The target was a nucleotidyltransferase domain-containing protein from a Chloroflexota bacterium. The site combined hydrophobic side chains on strands with neighboring helices and loops, and the binder was an antibody Fv.

Target sequence: MQSDASAMISEAKHAILEKAGKHVRLLVLYGSEARREATPESDIDLLVVLDVRDASAEQLMEDAVYDVMWKHGFPRLVSLCFMTAGDFQRQSQRGYSFVRNVEEEGIVLWQAA

Starting design: VH: QVQLVQSGAEVKKPGSSVKVSCKASGGSISRLAISWVRQAPGQGLEWMGWIIAIIDAINYAQKFQGRVIITADESSNTAYMELNSLKSEDTAVYYCAKIKAHYSWEAREQRLIALEIWGQGTMVTVSS VL: DIVLTQTPLSLPVSLGDQASISCRSSQSLLDSGGNNWLHWYLQKPGQSPKLLIYKASNRYSGVPDRFSGSGSGTDFTLKISRVEAEDLGVYFCSQSLSNESFTFGAGTKLELK

Here is the predicted structure of the unmutated complex.
């Protein structure tokens, strides 16, 4: 049913939520071209929307996702982008292209209730 | 651009099952929201269910709950719809389609909206 | 279930005519964000349906500008400003207010007089 990449993304989601889930408001799989310039087709871009920026928690999530990629032999690279819920809301209200593309093309992997 | 190519026409007897395939190109099936819709001869469209394999999300229309199984196989980049316990009224063209998704931050909702890219259809005829 | 009622069920035209097709919903399709979750498809003879209009008024990529959608809430209209032979077929409206139920109108057959 799932390939190594799909299993890797599922594990990355769970690892992110395990390490910092109480601070995560939204986790979205989005296209690499949603922000600005083309990236390699193999990259997997995840947006992590947090209550607040927290360098320690962000590093834990980066490390956990790296470990997941290593376990799967790096079939594709997973890239994390962090932003606060406040910034997401402001950019959504202003119609900025990155957040608009996330809303139009992204697949929500998880969101807080 | 994503393209969806379906398996060929099938003739089935009542009580049997059919499994229709939907192969994607130009994108990964697991990262797509895929809907299944059917159309009986000379009739309108009827939604059967959808799948988003990357998040293990599947939803079936109430009418087909218990008879339909929708799956995806990432290694073959193919989605499947299996309909069991076929009856003559299941004679129809079966379509897969990519769903255009939309996430609303204000509503905290991911909405599956329009069927933007359609397969060519698979005629399934159920006759004695 | 949300019921969509299309009128007329059959619309005979001459080429070059303006055509207008109505879709009425049993419930409002307007959400709190100002989006109307009503869509239009054309199915030409022997072909699969194709998306024309999404969210009431947005033309899908490649759809000629002679097609326009309008309306809000429960009443929606698809207009064709100048019917061409390639426009003949059956038009369906559909709604996607909930991810758990998608419904279609019965269709409007646009055909030559």
């Amino acid at each position: 049913m799932q390939s190594d990449a799909s299993a890797m993304i599922s594990e990355a989601k769970h690892a992110i939520l395990e390490k910092a889930g109480k601070h995560v408001r939204l986790l979205v799989l989005y296209g690499s071209e949603a922000r600005r310039e083309a990236t390699p087709e193999s990259d997997i871009d995840l947006l992590v929307v947090l209550d607040v920026r927290d360098a320690s928690a962000e590093q834990l999530m980066e490390d956990a996702v790296y470990d997941v990629m290593w376990k799967h032999g790096f079939p594709r690279l997973v890239s994390l982008c962090f932003m606060t819920a406040g910034d997401f809301q402001r950019q959504s209200q202003r119609g900025y292209s990155f957040v608009r593309n996330v809303e139009e093309e992204g697949i929500v992997l998880w969101q807080a209730a | 651009q994503v393209q969806l190519v379906q398996s060929g026409a099938e003739v089935k007897k009542p009580g049997s099952s059919v499994k229709v395939s939907c192969k994607a190109s130009g994108g990964s099936i697991s990262r797509l929201a895929i809907s299944w819709v059917r159309q009986a001869p000379g009739q309108g469209l009827e939604w059967m269910g959808w799948i988003i394999a990357i998040i293990d999300a599947i939803n079936y229309a109430q009418k087909f709950q218990g008879r339909v199984i929708i799956t995806a196989d990432e290694s073959s980049n193919t989605a499947y719809m299996e309909l069991n316990s076929l009856k003559s009224e299941d004679t129809a063209v079966y379509y897969c389609a990519k769903i255009k998704a939309h996430y609303s931050w204000e509503a905290r909702e991911q909405r599956l909206i329009a069927l933007e890219i359609w397969g060519q259809g698979t005629m399934v005829t159920v006759s004695s | 279930d949300i019921v969509l009622t299309q009128t007329p069920l059959s619309l005979p035209v001459s080429l070059g005519d303006q055509a207008s097709i109505s879709c009425r919903s049993s419930q409002s399709l307007l959400d709190s964000g100002g989006n109307n979750w009503l869509h239009w498809y054309l199915q030409k003879p022997g072909q699969s349906p194709k998306l024309l209009i999404y969210k009431a008024s947005n033309r899908y990529s490649g759809v000629p500008d002679r097609f326009s959608g309008s309306g809000s809430g429960t009443d929606f209209t698809l207009k064709i400003s100048r019917v061409e032979a390639e426009d003949l077929g059956v038009y369906f409206c559909s709604q996607s207010l909930s991810n758990e139920s998608f419904t279609f109108g019965a269709g409007t057959k646009l055909e030559l007089k």

Numbering is sequential along each chain. All structures and effects came from computation, and none was measured by experiment.

At the start, the heavy chain made the contacts. Its CDR-H3 lay against target Leu26, Phe88, Glu103 and Val108, while CDR-H2 met target Ser6, Ile9 and Leu109. This design served as the first lead.

## Variant 1

In heavy-chain R31N+Y103T+W105I, the original Arg31 had touched target Leu29, Tyr103 had lain against target Leu26, Glu103 and Val108, and Trp105 had contacted target Leu26, Val49, Ala85, Phe88 and Gln89. The mutations left the Fv a much weaker predicted binder. No reliable pose emerged, perhaps because smaller side chains could not cover the largely hydrophobic surface under the two aromatics.

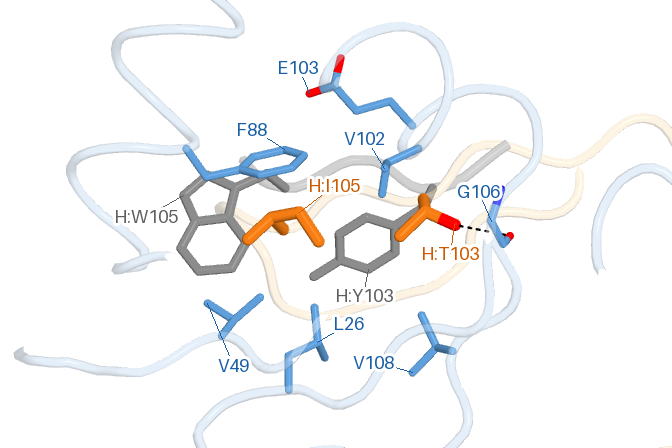
Heavy-chain Y103T+W105I near target Leu26, Phe88 and Glu103, with old side chains gray, new ones orange and target residues blue. Only one of the repeated predictions is pictured each time, with dashes for its possible hydrogen bonds; the description keeps to bonds found in a majority of the models.

## Variant 2

Heavy-chain I52L+H102K changed Ile52, which had grazed target Ile107, and His102, which had rested on target Glu103. Placed in the current lead, the pair seemed inconsequential for predicted binding and was not kept. Leu52 remained peripheral, while Lys102 formed a salt bridge with target Glu104. The cost of desolvating the charges may have offset their attraction.

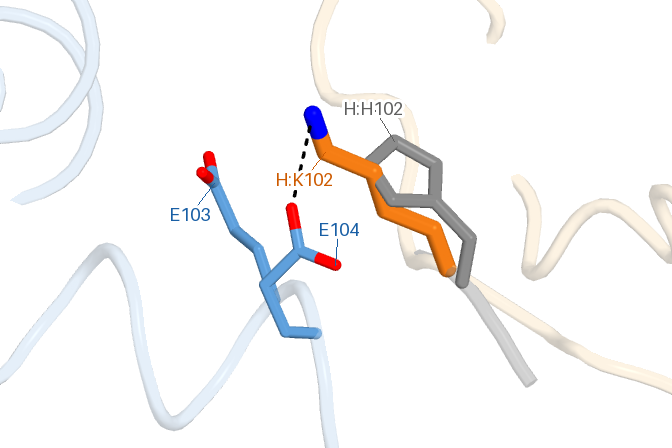
Heavy-chain H102K beside target Glu103 and Glu104.

## Variant 3

Heavy-chain K98D+A101K altered CDR-H3, where Lys98 had lacked a steady contact and Ala101 had skimmed target Glu103, Glu104 and Ile107. The resulting Fv was predicted to bind more tightly than the current lead and replaced it.

The pose shifted, with Asp98 forming a salt bridge to target Arg36 and Lys101 lying against target Ile107. Heavy-chain Arg31 left the like-charged target Arg76 and met target Ser6 and Glu33. Better charge matching probably helped, though neither mutation was tested alone.

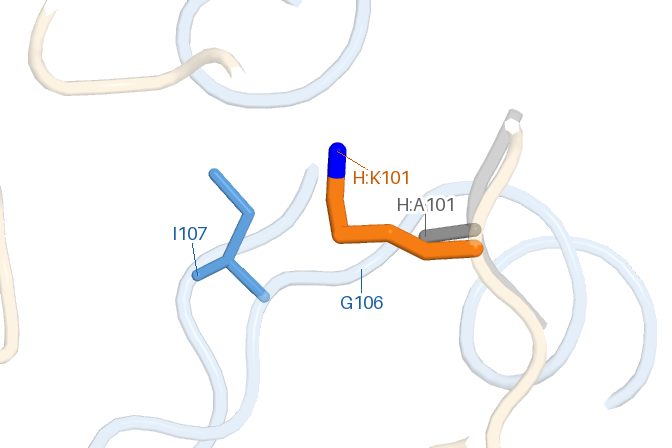
Heavy-chain A101K beside target Gly106 and Ile107.

## Variant 4

Before heavy-chain G26N+I54P+E116F, Ile54 had nestled against target Ser6, Ile9 and Leu109, and Gly26 and Glu116 had brushed target Arg36. The prediction was for a far poorer binder than the current lead. The variant could not be placed with confidence. Proline may have distorted CDR-H2 and cost it a hydrophobic contact.

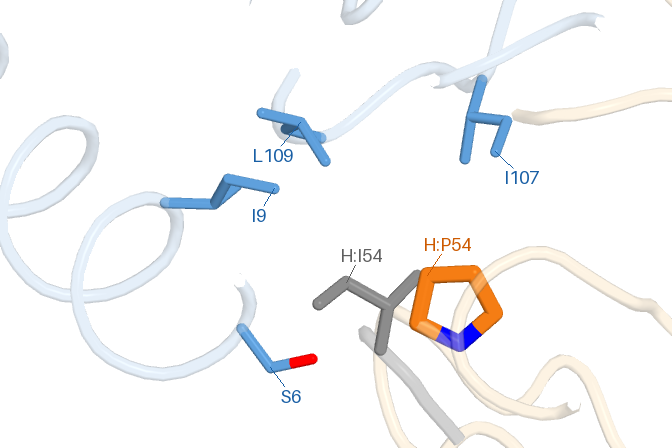
Heavy-chain I54P, laid onto the earlier design's pose, with target Ser6, Ile9, Ile107 and Leu109.

## Variant 5

Heavy-chain L32I+I54T+K100R+Y103F involved Leu32, which had touched target Arg36, and Lys100, which had no stable partner. Ile54 had sat on target Ile9 and Leu109, and Tyr103 had hydrogen-bonded to target Gln111. Affinity was estimated to be far below that of the current lead, and no dependable pose was found. Losing the tyrosine hydroxyl or shrinking position 54 could each have contributed.

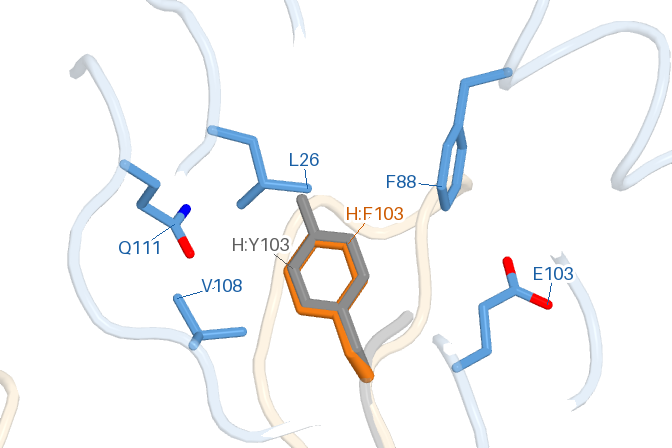
Heavy-chain Y103F among target Leu26, Glu103, Val108 and Gln111.

## Variant 6

Heavy-chain L32W+A57Q came with light-chain G33L. Of the old residues, only heavy-chain Leu32 had steadily touched the target, at Arg36. These mutations made the Fv a stronger binder in the model, and all were carried forward.

Trp32 stayed on target Arg36, the other two positions remained out of contact, and heavy-chain Trp105 gained a backbone hydrogen bond to target Glu103. An aromatic ring suits arginine's flat, charged group, which may explain the gain.

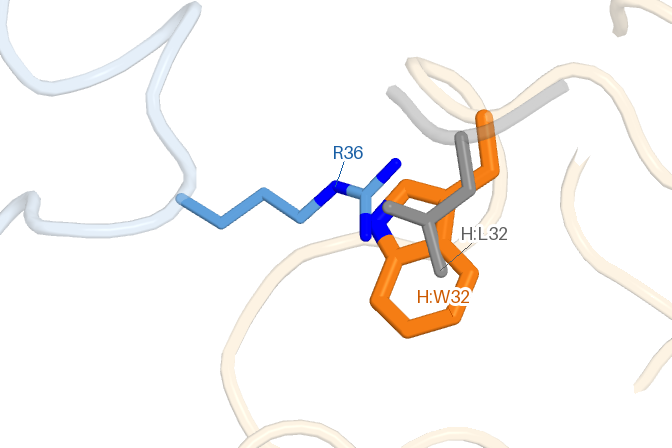
Heavy-chain L32W beside target Arg36.

## Variant 7

In heavy-chain Y103L+S104G+I117Y, Tyr103 had packed against target Leu26 and Val108 and hydrogen-bonded to target Glu103 and Gln111. Ser104 and Ile117 had only skirted target Glu103 and Arg36, respectively. In the current lead, the set appeared highly unfavorable to modelled binding. No pose was trustworthy, possibly because leucine lacked the ring and hydroxyl while glycine loosened the loop.

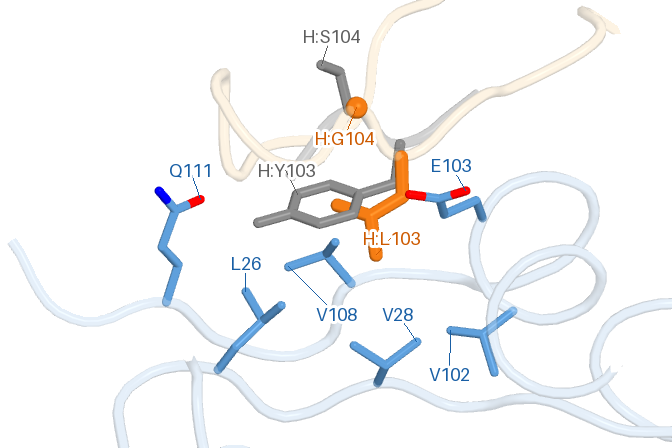
Heavy-chain Y103L+S104G near target Leu26, Glu103, Val108 and Gln111.

## Variant 8

Heavy-chain A33V+I99L+L115F and light-chain S101N replaced residues with no lasting target contact. On evaluation, the Fv was a tighter predicted binder than the current lead and took its place.

The new residues also stayed off the target. Heavy-chain Arg31 gained contact with target Arg36, and heavy-chain Trp105 lost its backbone bond to target Glu103. The contacts did not explain the gain, although the mutations may have steadied the loops.

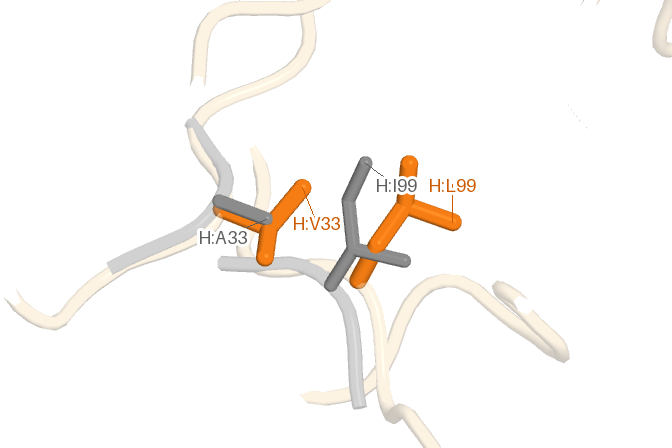
Heavy-chain A33V+I99L, with no target residue close enough to draw.

## Variant 9

Heavy-chain W32L+W105F exchanged the tryptophan on target Arg36 and the one spanning target Leu26, Val49, Ala85, Phe88 and Gln89. The expected result was a much poorer binder than the current lead.

Leu32 still touched target Arg36, but Phe105 lost target Leu26 and Val49 and the hydrogen bond to target Gln89. Phenylalanine is smaller and has no ring NH, so it probably fitted this patch less well. The reversion at position 32 may have added to the loss.

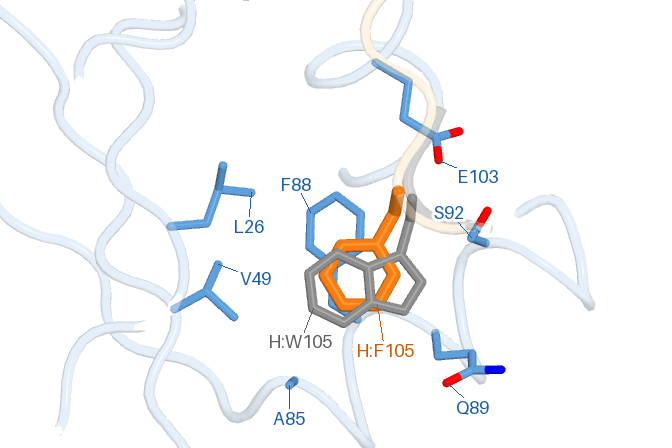
Heavy-chain W105F among target Leu26, Val49, Ala85, Phe88 and Gln89.

## Variant 10

Heavy-chain I54V+Y103L changed the isoleucine on target Ser6, Ile9 and Leu109 and the tyrosine on target Leu26, Glu103, Val108 and Gln111. The variant's estimated affinity was far lower than the current lead's, and its placement was uncertain. Both replacements were hydrophobic, which suggested that at least one position also needed a particular size, shape or hydrogen bond.

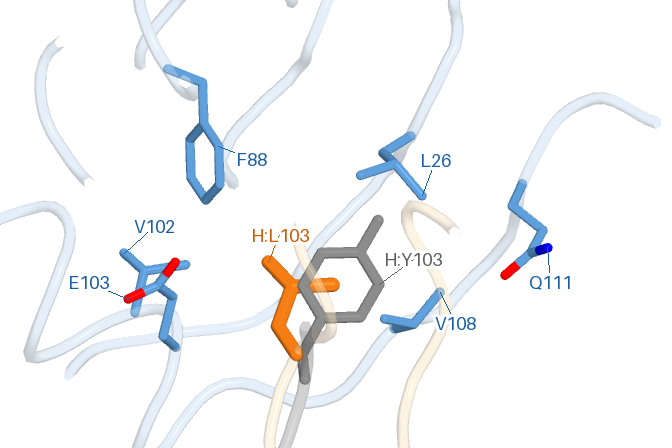
Heavy-chain Y103L near target Leu26, Phe88, Glu103 and Gln111.

## Variant 11

In heavy-chain S28D+R31K+H102S, Ser28 had grazed target Ser6. Arg31 had bonded to target Ser6 and Glu33 and touched target Arg36, while His102 had rested on target Glu103 and hydrogen-bonded to target Glu104. The mutations left the Fv a weaker predicted binder than the current lead.

Asp28 hydrogen-bonded to target Ser6 but sat near the like-charged target Glu33. Lys31 kept the salt bridge to that glutamate while losing target Ser6 and Arg36, and Ser102 scarcely reached target Glu103. Repulsion and lost contacts probably outweighed the new bond.

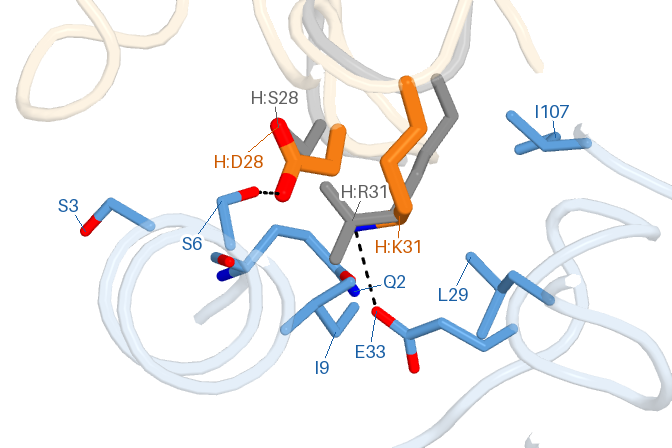
Heavy-chain S28D+R31K near target Gln2, Ser6, Leu29 and Glu33.

## Variant 12

Heavy-chain G26R+D98R+Y103D replaced Gly26, at the edge of target Arg36, and Asp98, its salt-bridge partner, along with Tyr103 on target Leu26 and Val108. Added to the current lead, the set seemed very unfavorable to computed binding. No convincing pose resulted. The new arginines may have repelled target Arg36, and aspartate would be a poor match for the hydrophobic patch.

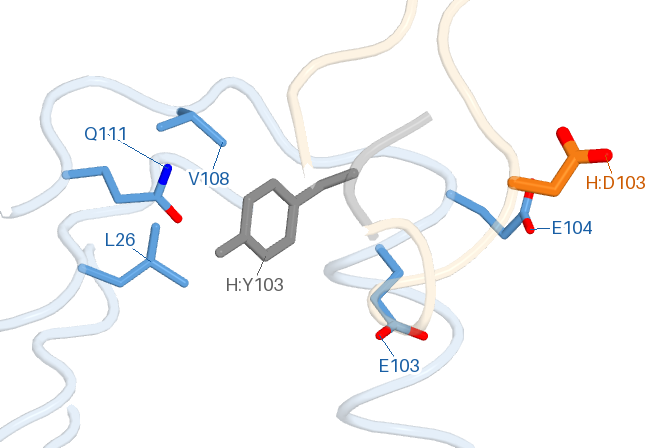
Heavy-chain Y103D, laid onto the earlier design's pose, with target Leu26, Glu103, Glu104 and Val108.

## Variant 13

In heavy-chain G26L+G27A+Y103G, both glycines had lightly touched target Arg36, and Tyr103 had covered target Leu26 and Val108. The resulting Fv was predicted to bind far more loosely than the current lead and had no well-defined pose. Removing the tyrosine side chain was a plausible cause, though the CDR-H1 changes could not be excluded.

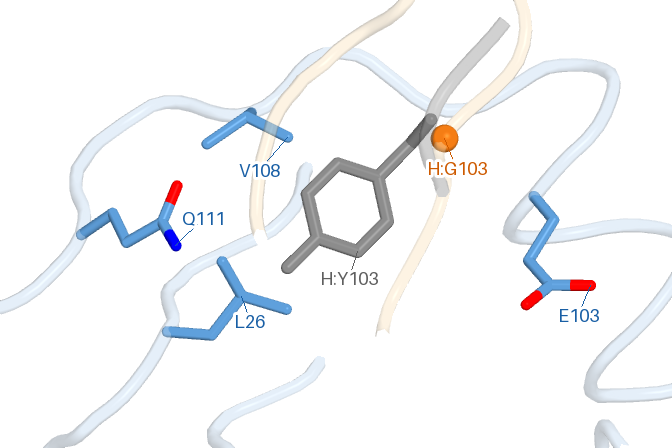
Heavy-chain Y103G with target Leu26, Glu103, Val108 and Gln111.

## Variant 14

Heavy-chain W32L+L99I+R108Q was combined with light-chain L33Q. Trp32 had lain on target Arg36, Arg108 had made a backbone hydrogen bond to target Gln111, and the other two had no steady contacts. By prediction, this was likely a poorer binder than the current lead.

Heavy-chain Leu32 still met target Arg36 and Gln108 added a hydrogen bond to target Gln111, but heavy-chain Trp105 lost its bond to target Gln89. Giving up the ring at position 32 may have mattered. The milder loss than in variant 9, which shared W32L, suggested that W105F had carried its own cost.

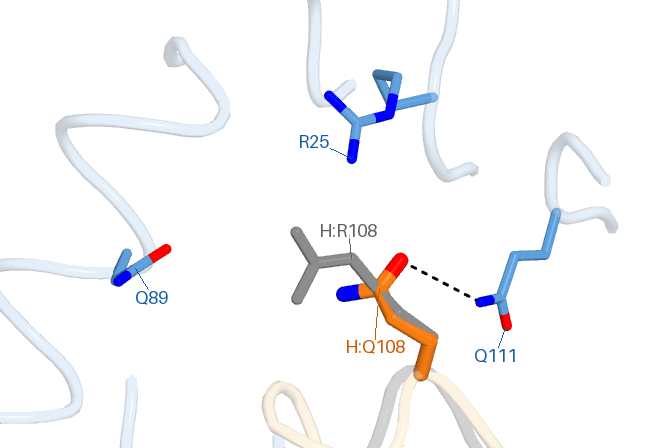
Heavy-chain R108Q near target Arg25, Gln89 and Gln111.

## Variant 15

Heavy-chain S28N+W32F changed Ser28, in faint contact with target Ser6, and Trp32, on target Arg36. Affinity was estimated to be close to that of the current lead, which was retained. Asn28 hydrogen-bonded to target Ser6 without adding a charge, and Phe32 stayed on target Arg36. A smaller aromatic may have sufficed, unless the new bond masked a loss.

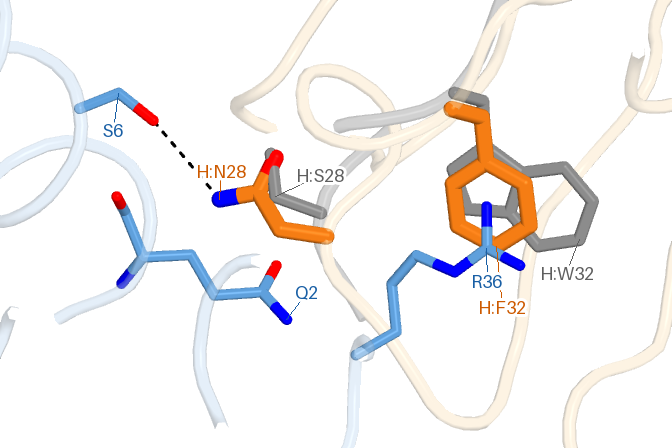
Heavy-chain S28N+W32F with target Gln2, Ser6 and Arg36.

## What the predictions favored

The best design was variant 8, with a confidently modelled interface and far better predicted binding than the start. It carried heavy-chain L32W+A33V+A57Q+K98D+I99L+A101K+L115F and light-chain G33L+S101N.

Final design: VH: QVQLVQSGAEVKKPGSSVKVSCKASGGSISRWVISWVRQAPGQGLEWMGWIIAIIDQINYAQKFQGRVIITADESSNTAYMELNSLKSEDTAVYYCADLKKHYSWEAREQRLIAFEIWGQGTMVTVSS VL: DIVLTQTPLSLPVSLGDQASISCRSSQSLLDSLGNNWLHWYLQKPGQSPKLLIYKASNRYSGVPDRFSGSGSGTDFTLKISRVEAEDLGVYFCSQSLSNENFTFGAGTKLELK

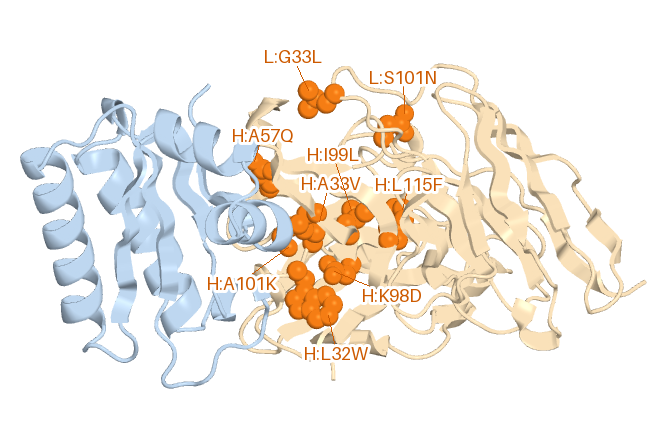
The final complex, with the target pale blue, the binder pale orange and side chains that differ from the start as orange spheres.

The predictions favored large aromatics able to hydrogen-bond in CDR-H3: heavy-chain Tyr103 against target Leu26, Glu103, Val108 and Gln111, and heavy-chain Trp105 across target Leu26, Val49, Phe88 and Gln89. Heavy-chain Ile54 supplied a branched hydrophobic contact with target Ile9 and Leu109. Every variant that altered one of these three fared far worse, although each carried other mutations too.

Around the target's charges, the favored heavy-chain residues were Asp98 and an aromatic at position 32 for target Arg36, Arg31 for target Glu33, and histidine or possibly lysine at position 102 for target Glu103 and Glu104. The predictions argued against shrinking the three hydrophobic anchors, even conservatively, against adding negative charge near target Glu33 or reversing the acid facing target Arg36, and against assuming that an extra hydrogen bond or salt bridge would improve a design.